# Substitutions in a nanobody designed against a bacterial RNA-binding protein

The target is a bacterial RNA-binding protein: MNECDMRVGSIVLSTQGRDKGNYFLVVAVEKGFVYLADGGMRKLSQPKKKNVRHVSDSGKVVDAIAVKLLAKQKVFDSEVKSALRQFQQESGE

The starting nanobody, numbered sequentially rather than by an antibody scheme, is: QVQLVESGGGLVQAGGSLRLSCAASGFTISGYSVAWYRQAPGKEREWVAAIASDGDNTKYADSVKGRFTISRDNAKNTVYLQMNSLKPEDTAVYYCYVNSRGEYWGQGTQVTVSA

The predicted pose of the binder on its target:
Amino acid sequence: MNECDMRVGSIVLSTQGRDKGNYFLVVAVEKGFVYLADGGMRKLSQPKKKNVRHVSDSGKVVDAIAVKLLAKQKVFDSEVKSALRQFQQESGE
Amino acid sequence: QVQLVESGGGLVQAGGSLRLSCAASGFTISGYSVAWYRQAPGKEREWVAAIASDGDNTKYADSVKGRFTISRDNAKNTVYLQMNSLKPEDTAVYYCYVNSRGEYWGQGTQVTVSA
């Protein structure tokens, strides 16, 4: 069901564009758009703005990072990278 | 319509306690992380506490750690801030906050702590 709002801290899959097939963490949400980072090529300091129609929700929320983002506290790129690696290992198995 | 409504503020003597409530309407809060912020007169709004959707991941500003407890009751669509050992510097308007389809702030509830 697509009625769930996009969430800060969600892991999403890009479904369009040059980054199609890559996983990202949602670091902020606007109406119709999400801001994405992966802690690697797409760092937290320069998140990518994407239309919500061009991402697919994985159903996974990284709660420890979500609370930090909501608190506007420092999150390290390494934390994001690690969370995405763990998610992909678990999904690939 | 999405709405957050804070309640439970008031005047209390230093050392006292208050419990703030943030009731959500127009959406189900259970899937979202929620934060409390506060703003004293002439100061910038500052973060106080946050709770993840799982109810277990919580985080507190250093100035309130050990005194304040954030919690959630998803059945009541409400988040709470239990404030103990209140100090005059805790005097502020307290806001709850979510980022879902944008940033949503409540209208705020005034907490005044007298010496």
């Amino acid at each position: 069901m697509n009625e769930c709002d996009m969430r800060v801290g969600s892991i999403v899959l890009s479904t369009q564009g040059r980054d199609k097939g890559n996983y990202f963490l949602v670091v902020a949400v606007e109406k119709g758009f999400v801001y994405l980072a992966d802690g690697g090529m797409r760092k937290l300091s320069q998140p990518k703005k994407k239309n919500v129609r061009h991402v697919s929700d994985s159903g996974k929320v990284v709660d420890a990072i979500a609370v930090k983002l909501l608190a506007k506290q420092k999150v390290f790129d390494s934390e994001v990278k690690s969370a995405l690696r763990q998610f992909q290992q678990e999904s690939g198995e | 319509q999405v709405q957050l409504v804070e309640s439970g503020g008031g005047l209390v003597q230093a050392g006292g306690s208050l419990r703030l409530s943030c009731a959500a309407s127009g959406f189900t809060i259970s899937g979202y992380s929620v934060a409390w912020y506060r703003q004293a007169p002439g100061k910038e709004r500052e973060w106080v506490a946050a709770i993840a959707s799982d109810g277990d991941n919580t985080k507190y500003a250093d100035s309130v750690k050990g005194r304040f407890t954030i919690s959630r009751d998803n059945a009541k669509n409400t988040v709470y801030l239990q404030m103990n050992s209140l100090k005059p510097e805790d005097t502020a308007v307290y806001y709850c906050y979510v980022n879902s389809r944008g940033e949503y702030w409540g209208q705020g509830t005034q907490v005044t702590v007298s010496a």

All structures and outcomes described here are predictions, and none comes from measurement.

Trial 1. Changing binder Ala50 to Asn in CDR2 is predicted to diminish binding greatly relative to the starting design, which remains the reference (the best design so far). Ala50 rests against target Val67, whereas the variant cannot be placed reliably on the target. A larger, polar amide probably fits poorly against this hydrophobic helix residue.

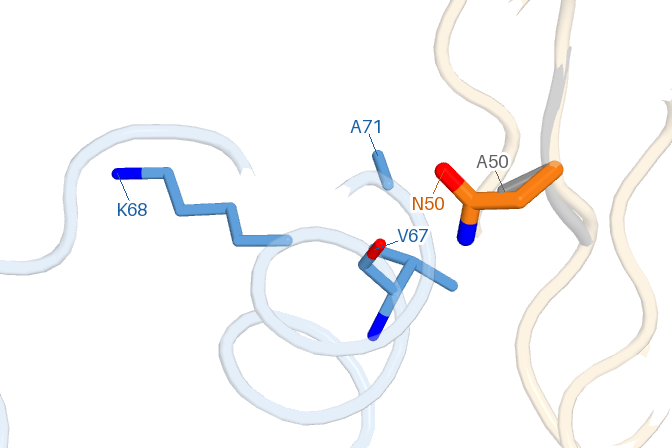
Ala50 to Asn, overlaid on the reference pose, with the old side chain gray, the new one orange, and target Val67, Lys68 and Ala71 blue. The close-ups each come from a single predicted structure, whose polar contacts are dashed; some don't hold up in repeat predictions, and the text doesn't count them.

Trial 2. With Ile51 to Tyr in CDR2, the nanobody is predicted to bind worse. Both side chains only graze target Val67, and binder Ser53 even gains a backbone hydrogen bond to target Asp63. The contacts do not explain the loss, and Ile51 stays.

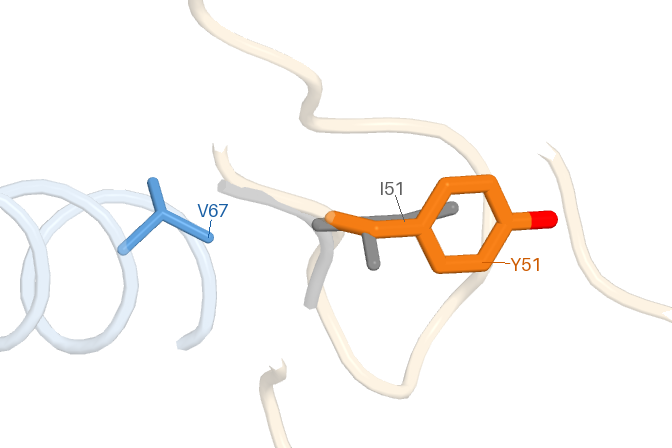
Ile51 to Tyr beside target Val67.

Trial 3. Asn57 to Val in CDR2, together with Val98 to Leu and Asn99 to Ile in CDR3, is predicted to boost binding. Val57 keeps the contact with target Asp63 and adds Val67, while Ile99 keeps target Val8 and adds Leu70. Leu98 makes no consistent contact, and binder Asp54 stops packing against the like-charged target Asp63. Replacing amides with hydrocarbon beside nonpolar residues plausibly helps, although no substitution can be credited alone. This variant becomes the reference.

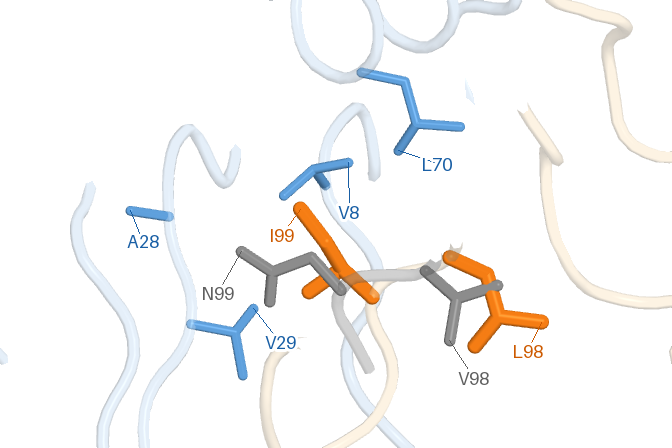
Asn99 to Ile and Val98 to Leu, with target Val8, Ala28, Val29 and Leu70.

Trial 4. Tyr32 to Ala in CDR1 is expected to give a weaker binder. The tyrosine lies against target Arg7 and hydrogen-bonds to Asp5, whereas alanine scarcely reaches Arg7. The salt bridge from binder Glu103 to target Lys72 also disappears. The ring's broad packing surface is probably missed, and Tyr32 is retained.

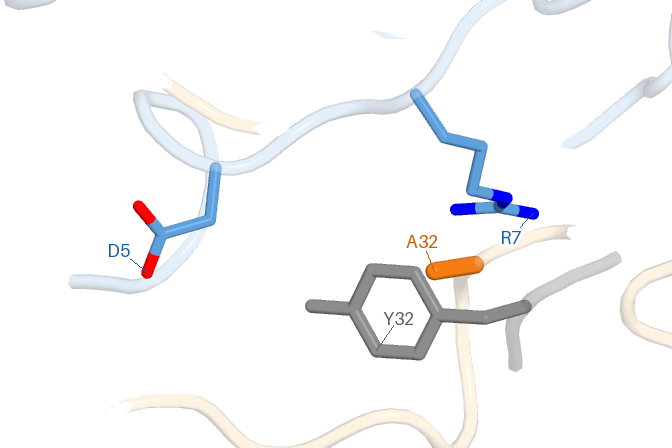
Tyr32 to Ala near target Asp5 and Arg7.

Trial 5. With Ser100 to Ile in CDR3, predicted binding is improved. Serine only brushes target Asp5, Met6 and Val29, while isoleucine packs against Asp5. Binder Gly102 gains a backbone-to-backbone hydrogen bond with target Val29, although binder Ile99 no longer packs against target Leu70. The branched side chain may favor an extended loop shape that suits backbone pairing. Ile100 joins the reference.

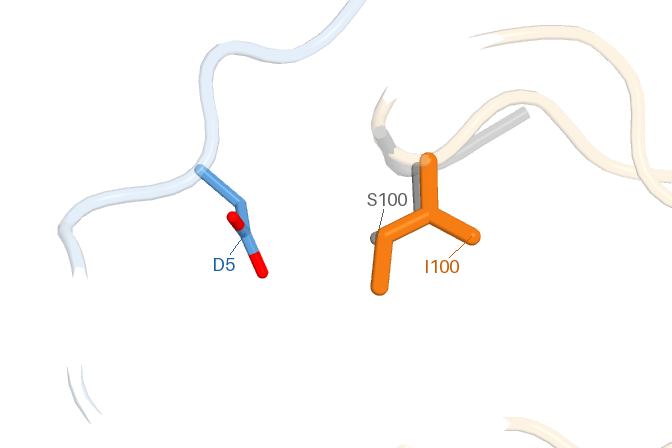
Ser100 to Ile beside target Asp5.

Trial 6. The Arg101 to Lys variant, altered in CDR3, is predicted to bind far worse and is set aside. Arginine forms salt bridges with target Glu3 and Asp5 and packs against Met1, Asp5 and Lys31. Lysine merely skims target Val29, Glu30 and Lys31, and the new contacts of binder Ile100 and Gly102 vanish. Positive charge alone seems insufficient, perhaps because lysine lacks arginine's reach and flat, hydrogen-bonding guanidinium group.

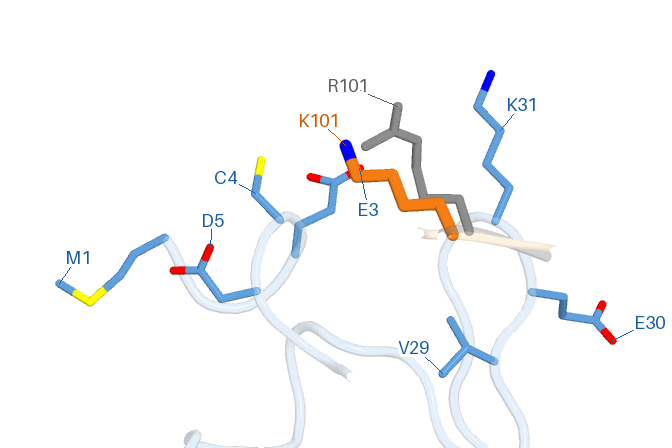
Arg101 to Lys among target residues including Met1, Glu3, Asp5 and Lys31.

Trial 7. Combining Lys59 to Thr in CDR2 with Ile99 to Phe sharply reduces predicted binding, so neither is kept. In the reference, Lys59 lies along target Val67 and Lys68 and hydrogen-bonds to Gln73, while Ile99 meets target Val8 and Val29. The variant has no dependable bound arrangement. Threonine may be too short or phenylalanine too bulky, but their effects cannot be separated.

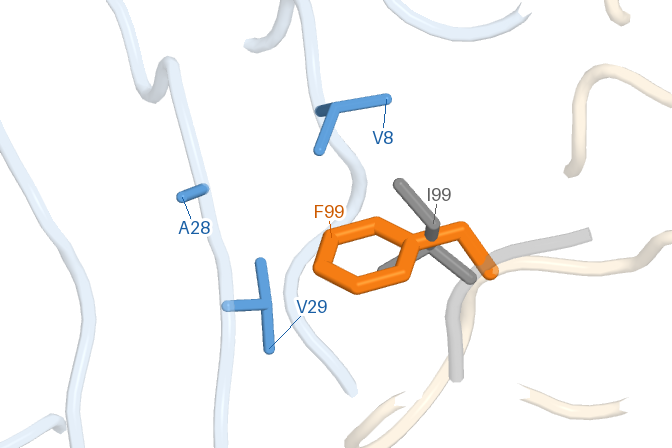
Ile99 to Phe, overlaid on the reference pose, with target Val8, Ala28 and Val29.

Trial 8. A variant carrying Tyr32 to Leu and Ser33 to Asp in CDR1, plus Leu98 to Asn, is expected to be a much weaker binder. No convincing complex emerges, and the reference stands. The substitutions remove the ring beside target Arg7 and put a charge where serine lightly touches the nonpolar target residues Ala66 and Leu70. Either could be costly, as could an effect of Asn98 on CDR3.

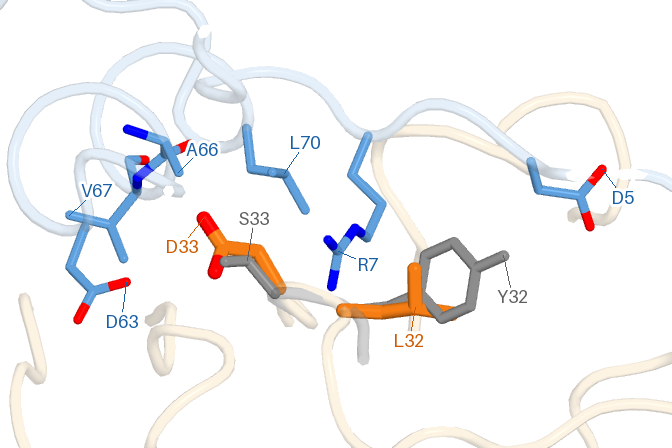
Ser33 to Asp and Tyr32 to Leu, overlaid on the reference pose near target Asp5, Arg7, Asp63, Ala66 and Leu70.

Trial 9. Ser33 to Phe alone is predicted to diminish binding severely and is discarded. Serine's light contact with target Ala66 and Leu70 gives way to an uncertain binding position. Although these neighbors are hydrophobic, there is probably too little room for a ring.

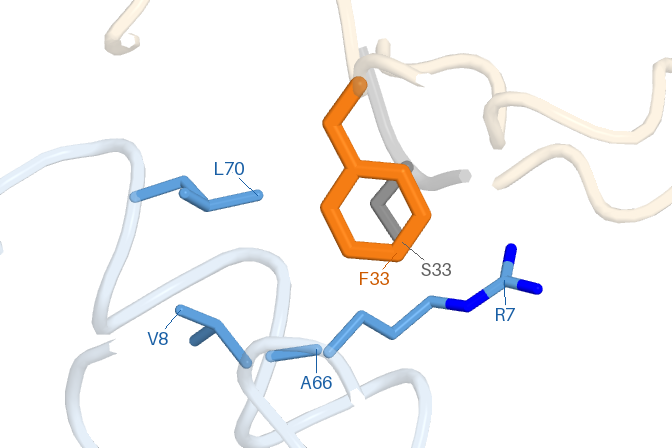
Ser33 to Phe with target Arg7, Val8, Ala66 and Leu70.

Trial 10. After Leu98 to Thr, predicted binding is essentially unchanged. Both residues only graze target Leu70, suggesting that this side chain contributes little directly. The backbone hydrogen bond between binder Gly102 and target Val29 is lost at no evident cost. The reference keeps Leu98.

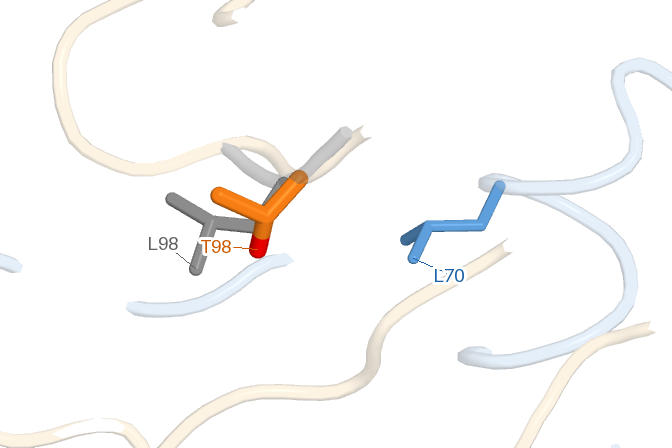
Leu98 to Thr near target Leu70.

Trial 11. The Ser33 to Thr variant is predicted to bind about as well as the reference, which keeps serine. With its extra methyl group, threonine packs against target Ala66, Val67 and Leu70. Meanwhile, target Leu70 regains binder Ile99 as a partner but loses binder Ala35. A small increase in size appears tolerable, but may only redistribute the packing.

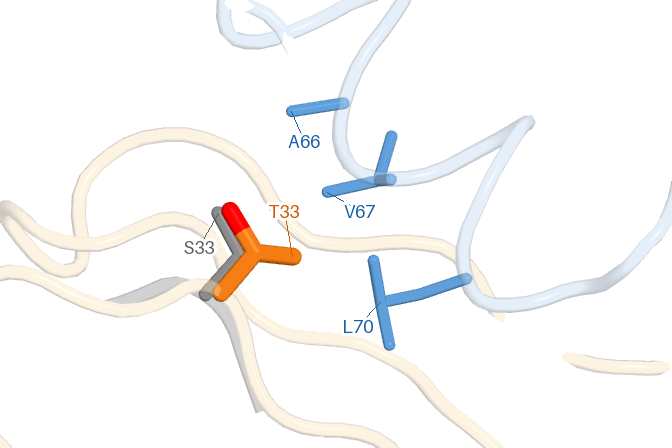
Ser33 to Thr with target Ala66, Val67 and Leu70.

Trial 12. Gly31 to Pro in CDR1, paired with Leu98 to Val, is predicted to boost binding. Residue 31 retains its backbone hydrogen bond to target Arg7, and residue 98 still just brushes target Leu70. Binder Ile99 regains its packing against Leu70, while binder Gly102 loses its bond to target Val29. Proline may stiffen CDR1 in a suitable shape, though the restored valine could also contribute. Both enter the reference.

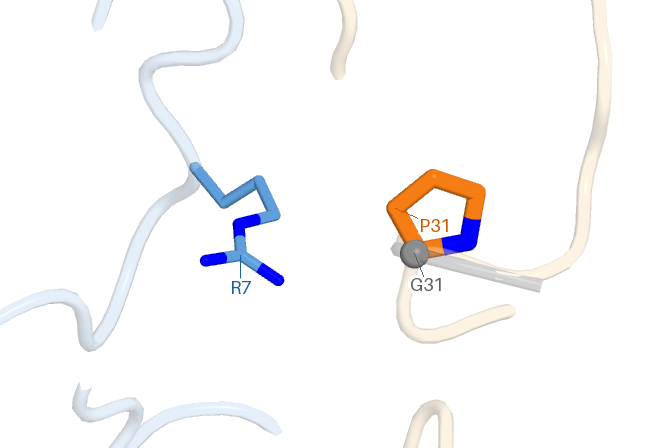
Gly31 to Pro beside target Arg7.

Trial 13. With Pro31 to Gly and Arg101 to Phe, predicted binding is reduced, and neither is adopted. Gly31 preserves the backbone bond to target Arg7. Phe101 lies against target Glu3, Cys4, Glu30 and Lys31 but cannot form arginine's salt bridge with Glu3, and binder Ile99 loses its packing against target Leu70. The missing charge, a more flexible CDR1, or both may be responsible.

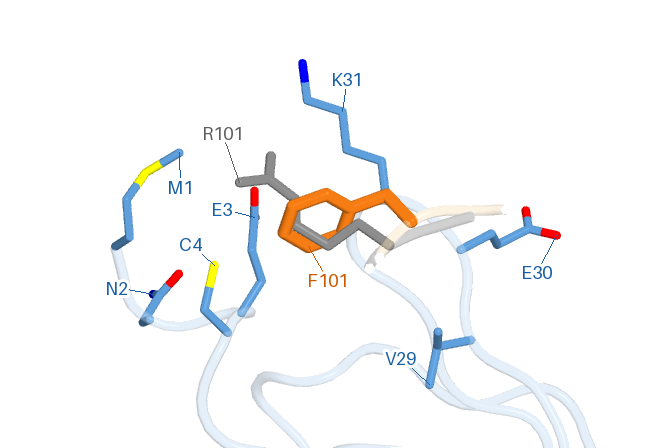
Arg101 to Phe among target residues including Glu3, Cys4, Glu30 and Lys31.

Trial 14. Tyr32 to Phe with Ile99 to Thr leaves predicted binding about the same, so the reference stands. Phe32 keeps a ring against target Arg7 and also meets Asp5. Thr99 only skims target Val8, Val29 and Leu70. Binder Pro31 loses its hydrogen bond to target Arg7, and binder Arg101 its salt bridge with target Glu3. The contacts do not readily explain why these losses are tolerated, although one substitution might offset the other.

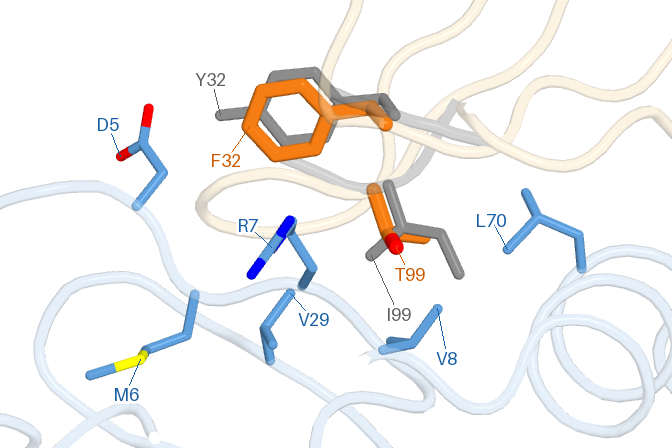
Tyr32 to Phe and Ile99 to Thr near target Asp5, Arg7, Val8, Val29 and Leu70.

Trial 15. Tyr97 to Trp, Ile99 to Val and Arg101 to Met, all in CDR3, are together expected to make a far weaker binder. In the reference, Tyr97 rests on target Leu70 and Lys72, Ile99 meets target Val8 and Leu70, and Arg101 pairs with target Glu3. The variant cannot be positioned with confidence and is dropped. Losing arginine is a plausible cause, given trial 6, but the other substitutions may matter too.

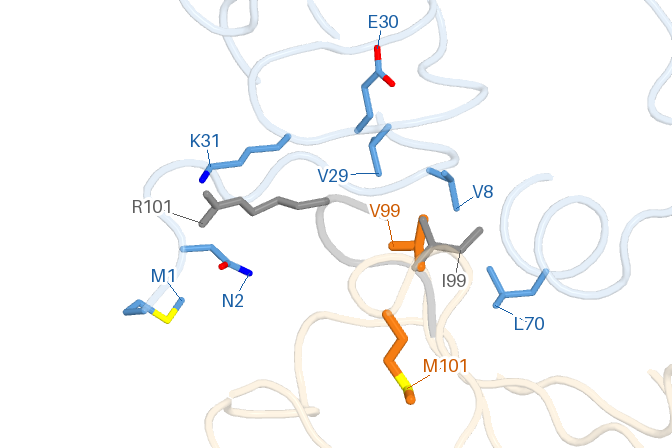
Arg101 to Met and Ile99 to Val, overlaid on the reference pose near target Met1, Val8, Val29, Lys31 and Leu70.

Trial 16. With Tyr32 to Asn and Tyr97 to Asn, the nanobody is predicted to bind much worse. No reliable complex is modelled, and both tyrosines stay. Small amides probably cannot replace the rings that cover target Arg7, Leu70 and Lys72, although each substitution's share is unknown.

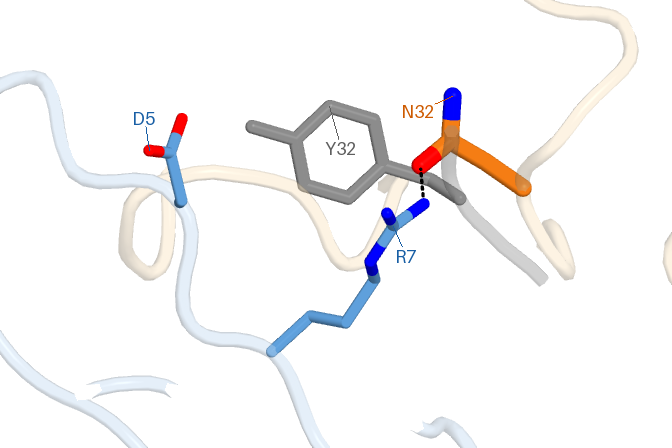
Tyr32 to Asn near target Asp5 and Arg7.

Trial 17. Asp54 to Asn in CDR2, combined with Glu103 to Ile in CDR3, is predicted to diminish binding greatly. Asn54 removes a negative charge close to target Asp63, which should ease repulsion. Ile103, however, gives up the salt bridge with target Lys72 and finds no lasting contact in its place. That loss is the likelier cause, though it is not isolated, and neither substitution is kept.

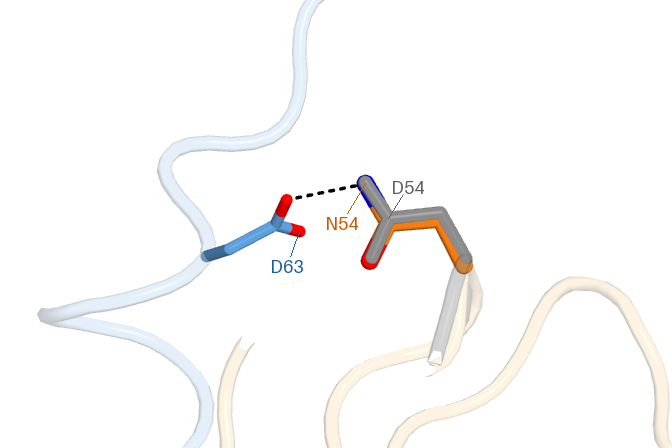
Asp54 to Asn beside target Asp63.

The best design overall comes from trial 12 and is predicted to bind far better than the starting nanobody. It carries Gly31 to Pro, Asn57 to Val, Asn99 to Ile and Ser100 to Ile, with position 98 back at its original valine.

Its sequence is: QVQLVESGGGLVQAGGSLRLSCAASGFTISPYSVAWYRQAPGKEREWVAAIASDGDVTKYADSVKGRFTISRDNAKNTVYLQMNSLKPEDTAVYYCYVIIRGEYWGQGTQVTVSA

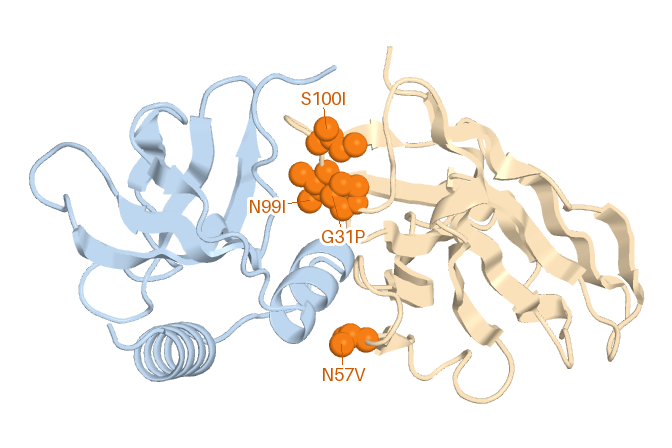
The final complex, with the target pale blue, the binder pale orange and the side chains that differ from the start as orange spheres.

The predictions favor a binder that covers the target's hydrophobic Val8, Val67 and Leu70 with side chains of suitable size. On the binder, this means small residues at 33 (serine or threonine) and 50 (alanine), and branched hydrophobic residues at 57 and 99, although Thr99 is tolerated alongside Phe32. Ile100 against target Asp5 is the only gain shown in isolation, while Val57, Ile99 and Pro31 are supported only in combinations.

Around this patch, the predictions favor an aromatic ring at binder position 32 against target Arg7, arginine at 101 near target Glu3 and Asp5, and probably glutamate at 103 opposite target Lys72. Binder Lys59 and Tyr97 also carry the modelled interface but are never varied alone, and Ala35, Tyr37 and Trp47 make contacts that remain untested. The substitutions to avoid are Asn at 50, Tyr at 51, Phe at 33, Ala at 32 and even the seemingly conservative Lys at 101.